# Mutating a helical minibinder against a PadR regulator

The starting design was an 86-residue, three-helix minibinder that lay with its first helix along the target, a bacterial protein containing a PadR transcription regulator N-terminal domain.

Target: MGRKTLETLTESMFYVLMALLRQARCGTEIAEYISAVTQSRVRLGPGTLYTILAKFEEVGLIRETAVEGRKRTYALTDAGLERYEEELVRLRSCLADAEEERRAMDYETEDGAQTVPG

Starting binder: NWEEIALEGAFFLQYLMRMIKKGTNFSPEILETIDKLYIRLAKMMQIEDEADGNELTEEQEKEMNSLADEVKEIEEKLDELLEKQQ

Folding the sequences together gives this model.
């Protein structure tokens, strides 16, 4: 069963899950949350947000909690929370690896070594 | 403001499409009006895709606002028609 989509969350997808951690939100509230928490570094247009929410509902990471006409409110499911937690662990590991590499660069820079991580 | 209208409209269209899939027998007039909604929302999504994350040009913004006004009118008509059909 491919419940996790096996794989890759985009940055936008991650923030959509984060927006639903503490409360159900409608789509516009999700967009506002993401803009606020990232100081507009991550901006979701309505098409992208719709696509993410529709996919998350399809694969069971979120569900509708209020459906009345046009406005829909979504809440995170247990599967959605699990997927968020898995991504958080992954991001912590990536950060830890990057910090270790930065420390190695600092030693090489003190000795006059040139590094080109980018 | 067109951003809110586009997002909420897309979800409303999805809701209507789900009702059709479940066997709701909408009148021909309602189905035609749903198609008009789809056309406007699809155009808004197309313009957003063409901008590819960049700010909209003044022309694109004007077109989006015009489409958003049409979407609101269509949604009001749909609300009226749906109430009558029950």
């Amino acid at each position: 069963m491919g419940r996790k989509t096996l794989e890759t969350l985009t940055e936008s997808m991650f923030y959509v899950l984060m927006a639903l951690l503490r409360q159900a939100r409608c789509g516009t509230e999700i967009a506002e949350y993401i803009s606020a928490v990232t100081q507009s570094r991550v901006r979701l247009g309505p098409g992208t947000l719709y696509t993410i929410l529709a996919k998350f509902e399809e694969v069971g990471l979120i569900r509708e909690t209020a459906v009345e006409g046009r406005k829909r409110t979504y809440a995170l499911t247990d599967a959605g929370l699990e997927r968020y937690e898995e991504e958080l662990v992954r991001l912590r590991s990536c950060l830890a690896d990057a910090e270790e590499e930065r420390r190695a660069m600092d030693y090489e820079t003190e000795d006059g070594a040139q590094t080109v991580p980018g | 403001n067109w951003e809110e209208i586009a997002l909420e409209g897309a979800f409303f269209l999805q809701y209507l499409m789900r009702m059709i899939k479940k066997g709701t027998n909408f009148s021909p007039e309602i189905l035609e009006t749903i198609d008009k909604l789809y056309i406007r929302l699809a155009k808004m999504m197309q313009i957003e895709d063409e901008a590819d994350g960049n700010e909209l040009t003044e022309e694109q913004e004007k077109e989006m606002n015009s489409l958003a006004d049409e979407v609101k009118e269509i949604e009001e008509k749909l609300d009226e028609l749906l109430e009558k059909q029950q």

Binder helix 1 covered target P46 and Y50 and reached the target's E57 and E64 through R18. Helix 2 touched the target around G47, while E75 and D79 on helix 3 paired with the target loop residue R70. All structures and binding outcomes here were calculated, not measured.

## Round 1: F12I

F12, on binder helix 1, rested against target R70. With isoleucine there, predicted binding was much weaker, and no reliable binding mode emerged. A flat ring probably supported the arginine better than a short, branched side chain could.

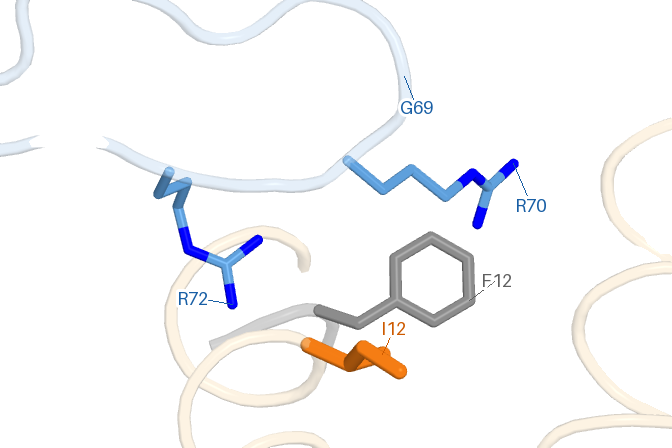
F12I near target R70 and R72, with the old side chain gray, the new one orange and target residues blue. These views use one predicted model apiece and draw its polar contacts as dashes; only those that persist from model to model count as bonds in the text.

## Round 2: F12Y/E48Q

This round added a hydroxyl to the ring beside target R70 and neutralized binder E48, which touched target G45 and P46 and hydrogen-bonded to the G47 backbone. The pair made a far poorer predicted binder. Its placement was uncertain, and either mutation could have been responsible.

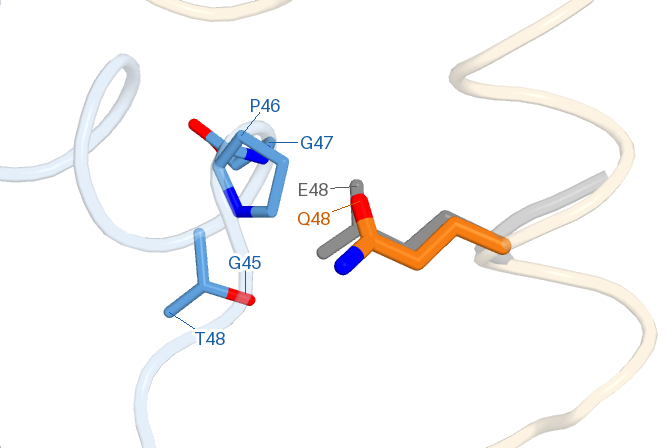
E48Q overlaid on the earlier pose, near target G45, P46 and G47.

## Round 3: L7V

Binder L7 nestled among target G27, P46, L49 and Y50. Valine was predicted to diminish binding. The variant had no dependable pose, perhaps because valine was too short to fill this hydrophobic site.

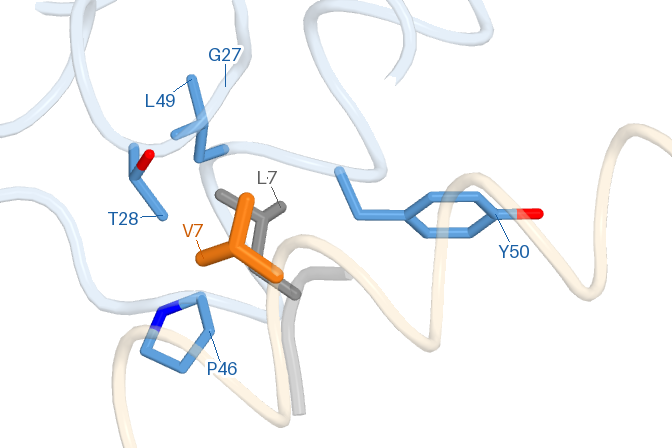
L7V among target G27, P46, L49 and Y50.

## Round 4: E48I

On binder helix 2, isoleucine replaced the glutamate that hydrogen-bonded to the target's G47 backbone. The result was inferior by the score and could not be placed with confidence. An isoleucine side chain cannot accept a hydrogen bond, which may account for the loss.

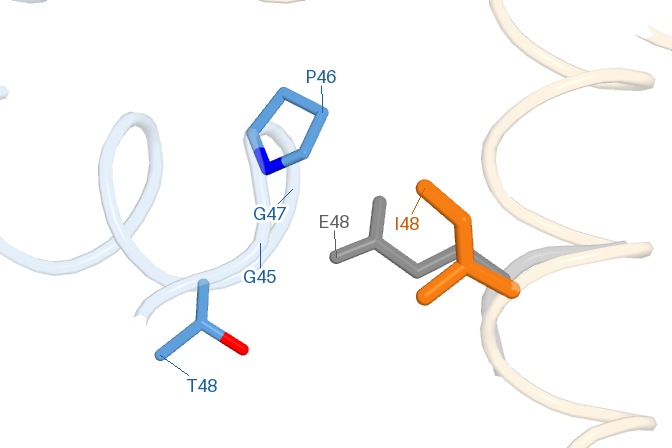
E48I overlaid on the earlier pose, beside target G45, P46 and G47.

## Round 5: E8K

Binder E8 only grazed target T28, R70 and K71. Reversing its charge weakened predicted binding and left the docking uncertain. Lysine was plausibly repelled by this basic stretch of the target.

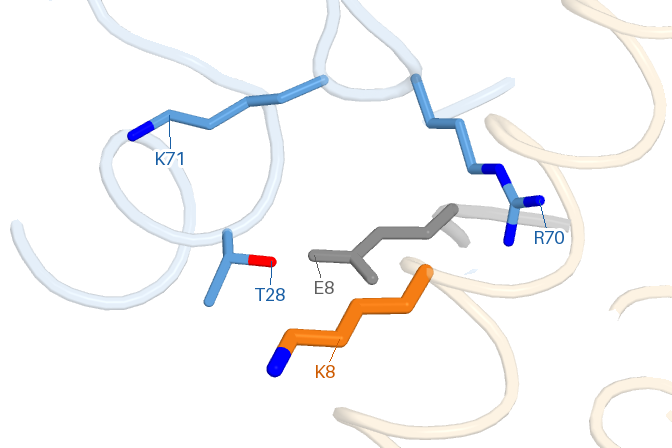
E8K near target T28, R70 and K71.

## Round 6: F11I

Binder F11 sat in the middle of the interface against target Y50, L53, R72 and Y74. Predicted binding was stronger with isoleucine, and this variant became the current lead. I11 touched only target R72, but binder E8 gained a hydrogen bond to the target's T28 backbone. The smaller side chain may have let helix 1 settle more comfortably.

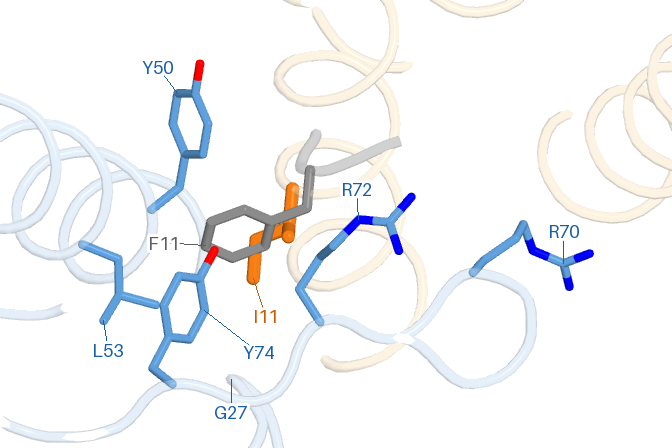
F11I amid target Y50, L53, R72 and Y74.

## Round 7: E3K/R18I

Toward opposite ends of helix 1, E3 leaned on target P46 and R18 formed a salt bridge with target E57. Mutating both was predicted to diminish binding sharply. No trustworthy pose remained; losing the salt bridge was a plausible cause, though the charge reversal could also have mattered.

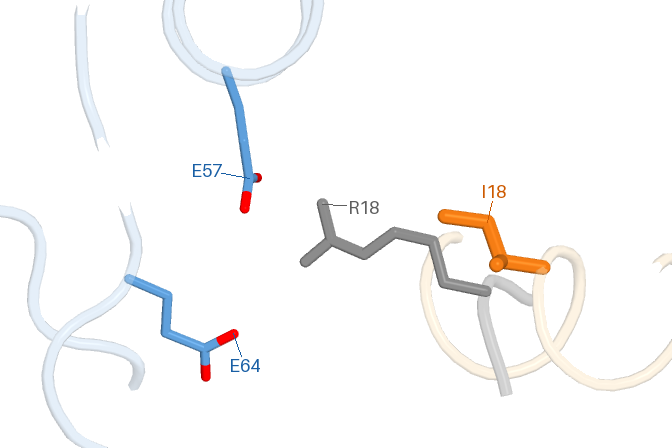
R18I near target E57 and E64.

## Round 8: E8F/Q14F

In the current lead, E8 hydrogen-bonded to target T28 and touched K71, while binder Q14 lay against target Y50 and A54. The double phenylalanine variant was far inferior by the score, with no clear docking. Phenylalanine could not replace E8's hydrogen bonds, and either ring may have crowded the interface.

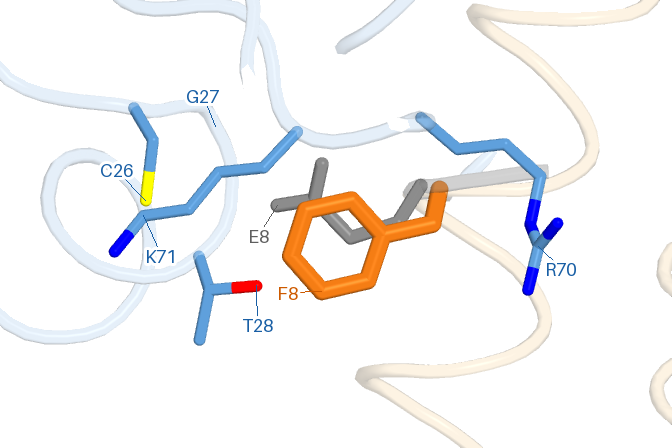
E8F beside target T28, R70 and K71.

## Round 9: E75K

E75, on binder helix 3, lay against target R70 in a salt bridge. Lysine made predicted binding much weaker. The complex was no longer modelled reliably, probably because attraction to the arginine had turned into repulsion.

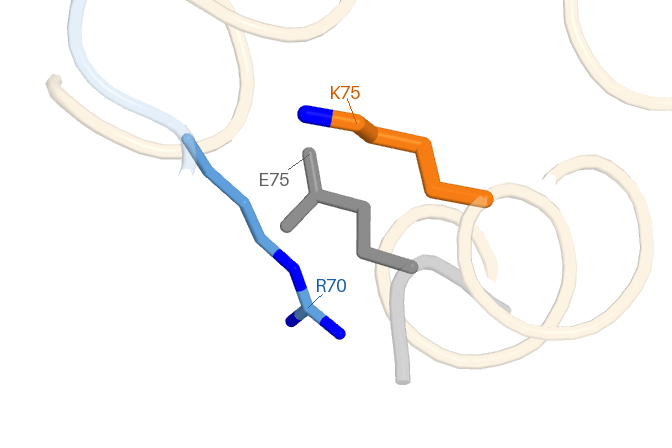
E75K next to target R70.

## Round 10: R18F/E75I

Hydrophobic side chains replaced the binder's salt-bridge partners for target E57 and R70. This gave a much poorer predicted binder with an unsettled position. The result fit a need for complementary charges, without showing which mattered more.

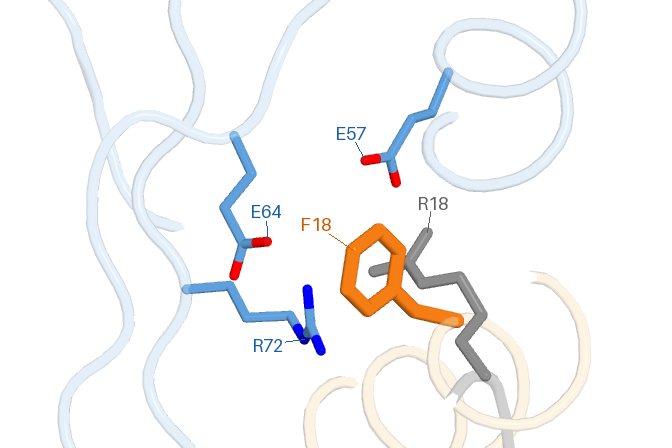
R18F near target E57, E64 and R72.

## Round 11: I5V/V71I

Neither I5 on binder helix 1 nor V71 on helix 3 touched the target consistently. Predicted binding was far weaker after the swap, and the pose became doubtful. Interface contacts did not explain this; altered packing within the binder was one possibility.

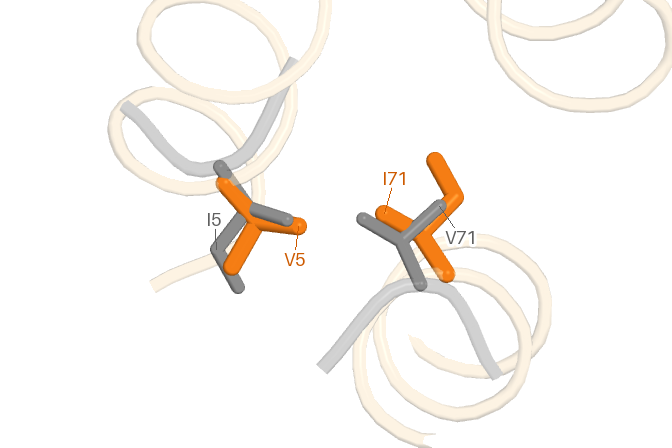
I5V/V71I, with no target residue near enough to draw.

## Round 12: A10L/E76D

Binder A10 touched target Y50, whereas E76 on helix 3 had no lasting target contact. Together the mutations were predicted to boost binding, and both entered the current lead. L10 stayed against Y50 and D76 formed a salt bridge with target R70, although binder E48 lost its contact with target G45 and its hydrogen bond to G47. Fuller coverage of the tyrosine, the new charge pair, or both may have outweighed those losses.

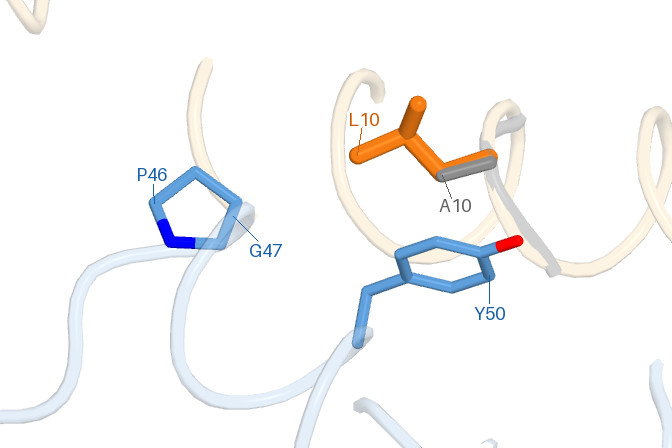
A10L beside target P46, G47 and Y50.

## Round 13: E4D/R18I

Binder E4 touched target T28 near the like-charged target E32, and binder R18 paired with target E57. The variant was a poorer predicted binder. D4 still touched T28, as binder L7 now did, but I18 made no stable contact and binder E8 lost a hydrogen bond to T28. Either lost polar interaction might have contributed.

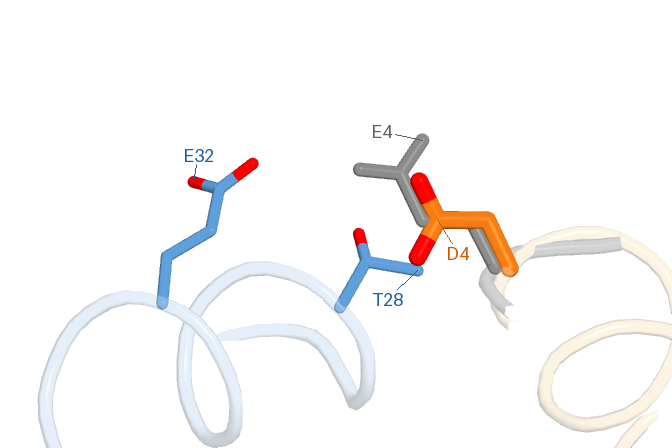
E4D near target T28 and E32.

## Round 14: Q14H

Binder Q14 rested on target Y50. Histidine was superior by the score and joined the current lead. H14 kept that packing and added a hydrogen bond to Y50, while binder R18 regained a salt bridge with target E64. A compact polar ring seemed well suited to tyrosine, which offers both an aromatic face and a hydroxyl.

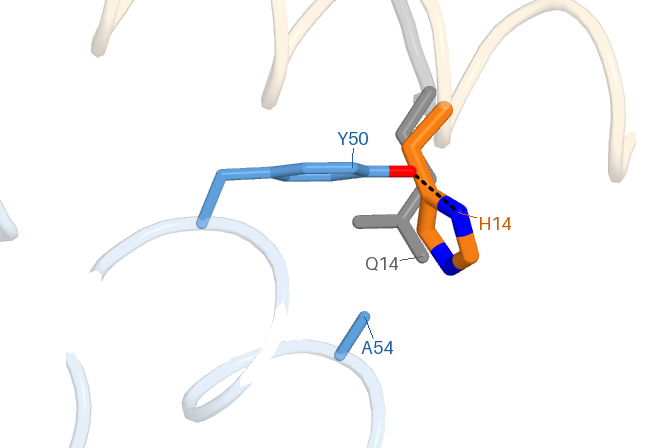
Q14H beside target Y50 and A54.

## Round 15: Y15H

Y15, on binder helix 1, lay against target R72. Predicted binding was essentially unchanged with histidine, so the current lead kept tyrosine. H15 retained the contact and hydrogen-bonded to R72, but binder R18 lost its bridge to target E64, possibly cancelling the gain.

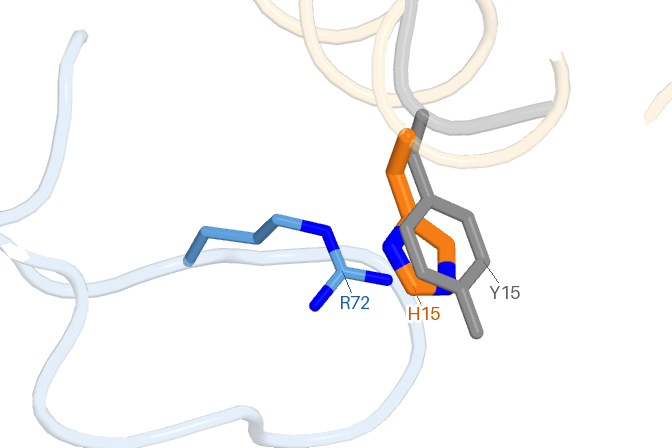
Y15H next to target R72.

## Round 16: D79W

Binder D79 met target R70 through both packing and a salt bridge. Tryptophan was about level by the score and was not kept. W79 touched R70, but binder F12 and E75 lost their hold on it. New contacts with target K71, a salt bridge from binder E4 and packing from E8, may have compensated.

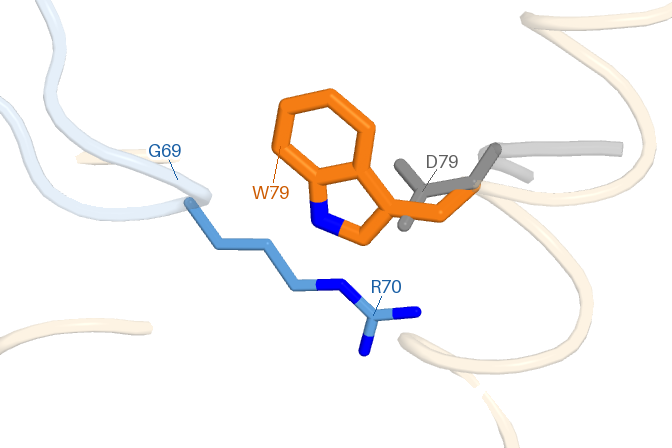
D79W near target G69 and R70.

## Round 17: A6F

A6, early in binder helix 1, touched target P46. Phenylalanine gave a comparable predicted binder, and alanine stayed. The ring reached target P46 and G47, binder E48 shifted from target P46 to G45, and binder M45 and E8 picked up target G47 and K71, respectively. This site apparently had room for bulk without rewarding it.

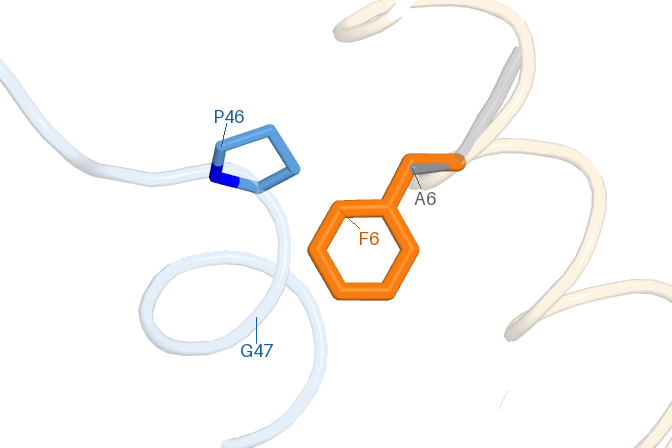
A6F beside target P46 and G47.

## Round 18: L7K/I11Y

Binder L7 occupied the site lined by target G27, P46, L49 and Y50, and binder I11 contacted target R72. Predicted binding became much weaker, with no convincing pose. Burying a charge at position 7 and restoring a large ring at 11 were both plausible penalties.

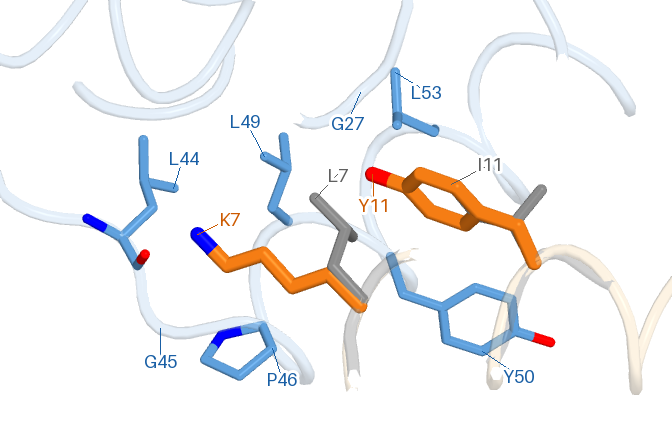
L7K/I11Y overlaid on the earlier pose, near target P46, L49, Y50 and L53.

## Round 19: L10K/F12L

Binder L10 and F12 lay against target Y50 and R70, respectively. The combination was predicted to diminish binding greatly. Both contacts survived, and binder E8 added packing against target T28 and K71, so the contacts offered no clear explanation. Lysine may have covered the tyrosine less well, or leucine may have been a poor substitute for the ring, as isoleucine was.

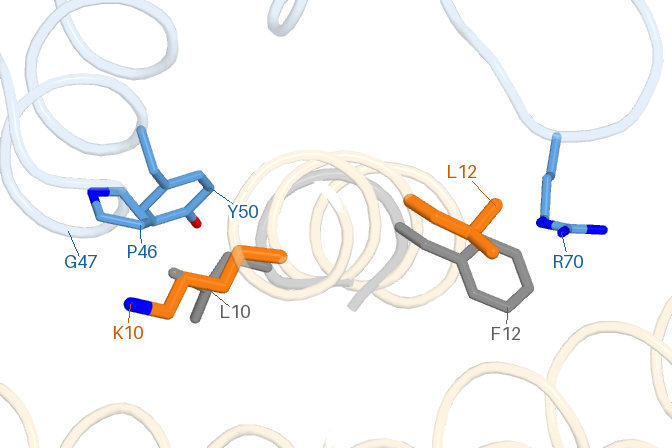
L10K/F12L near target Y50 and R70.

## What this target wants from a binder

The best design came from round 14 and carried A10L/F11I/Q14H/E76D. Its predicted binding was far stronger than the starting design's, and its interface was modelled with confidence.

Final binder: NWEEIALEGLIFLHYLMRMIKKGTNFSPEILETIDKLYIRLAKMMQIEDEADGNELTEEQEKEMNSLADEVKEIEDKLDELLEKQQ

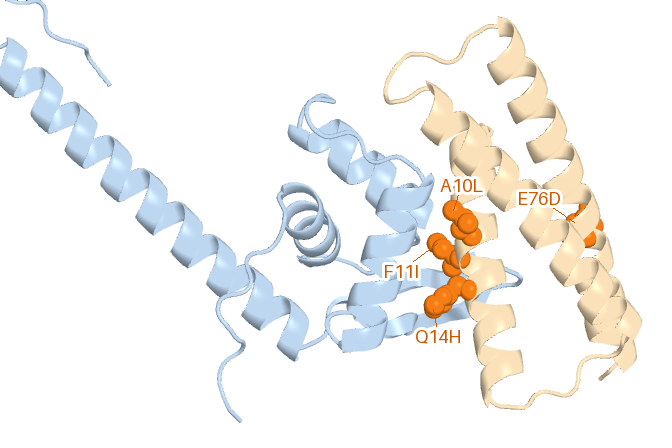
The final complex, with the target pale blue, the binder pale orange and the mutated side chains as orange spheres.

The predictions favored an interface carried by binder helix 1, with leucine at 7 reaching between target P46 and Y50, isoleucine rather than a large ring at 11, phenylalanine at 12 against target R70, and histidine at 14 bonding to Y50. Around these they favored binder E8 hydrogen-bonding to target T28, glutamate at binder position 48, and an acidic helix 3, especially E75, facing R70. Binder L10 and D76 were introduced only as a pair, and the case for R18 opposite target E57 and E64 also rested on double mutants.

Binder positions 6, 15 and 79 each tolerated the substitution tried, without predicted benefit. The predictions argued against placing lysine near the target's R70 and K71, shortening L7, replacing F12, or trading the polar contacts at 8, 18, 48 and 75 for hydrophobic ones. Even conservative mutations away from the interface, as in I5V/V71I, could carry a large predicted cost.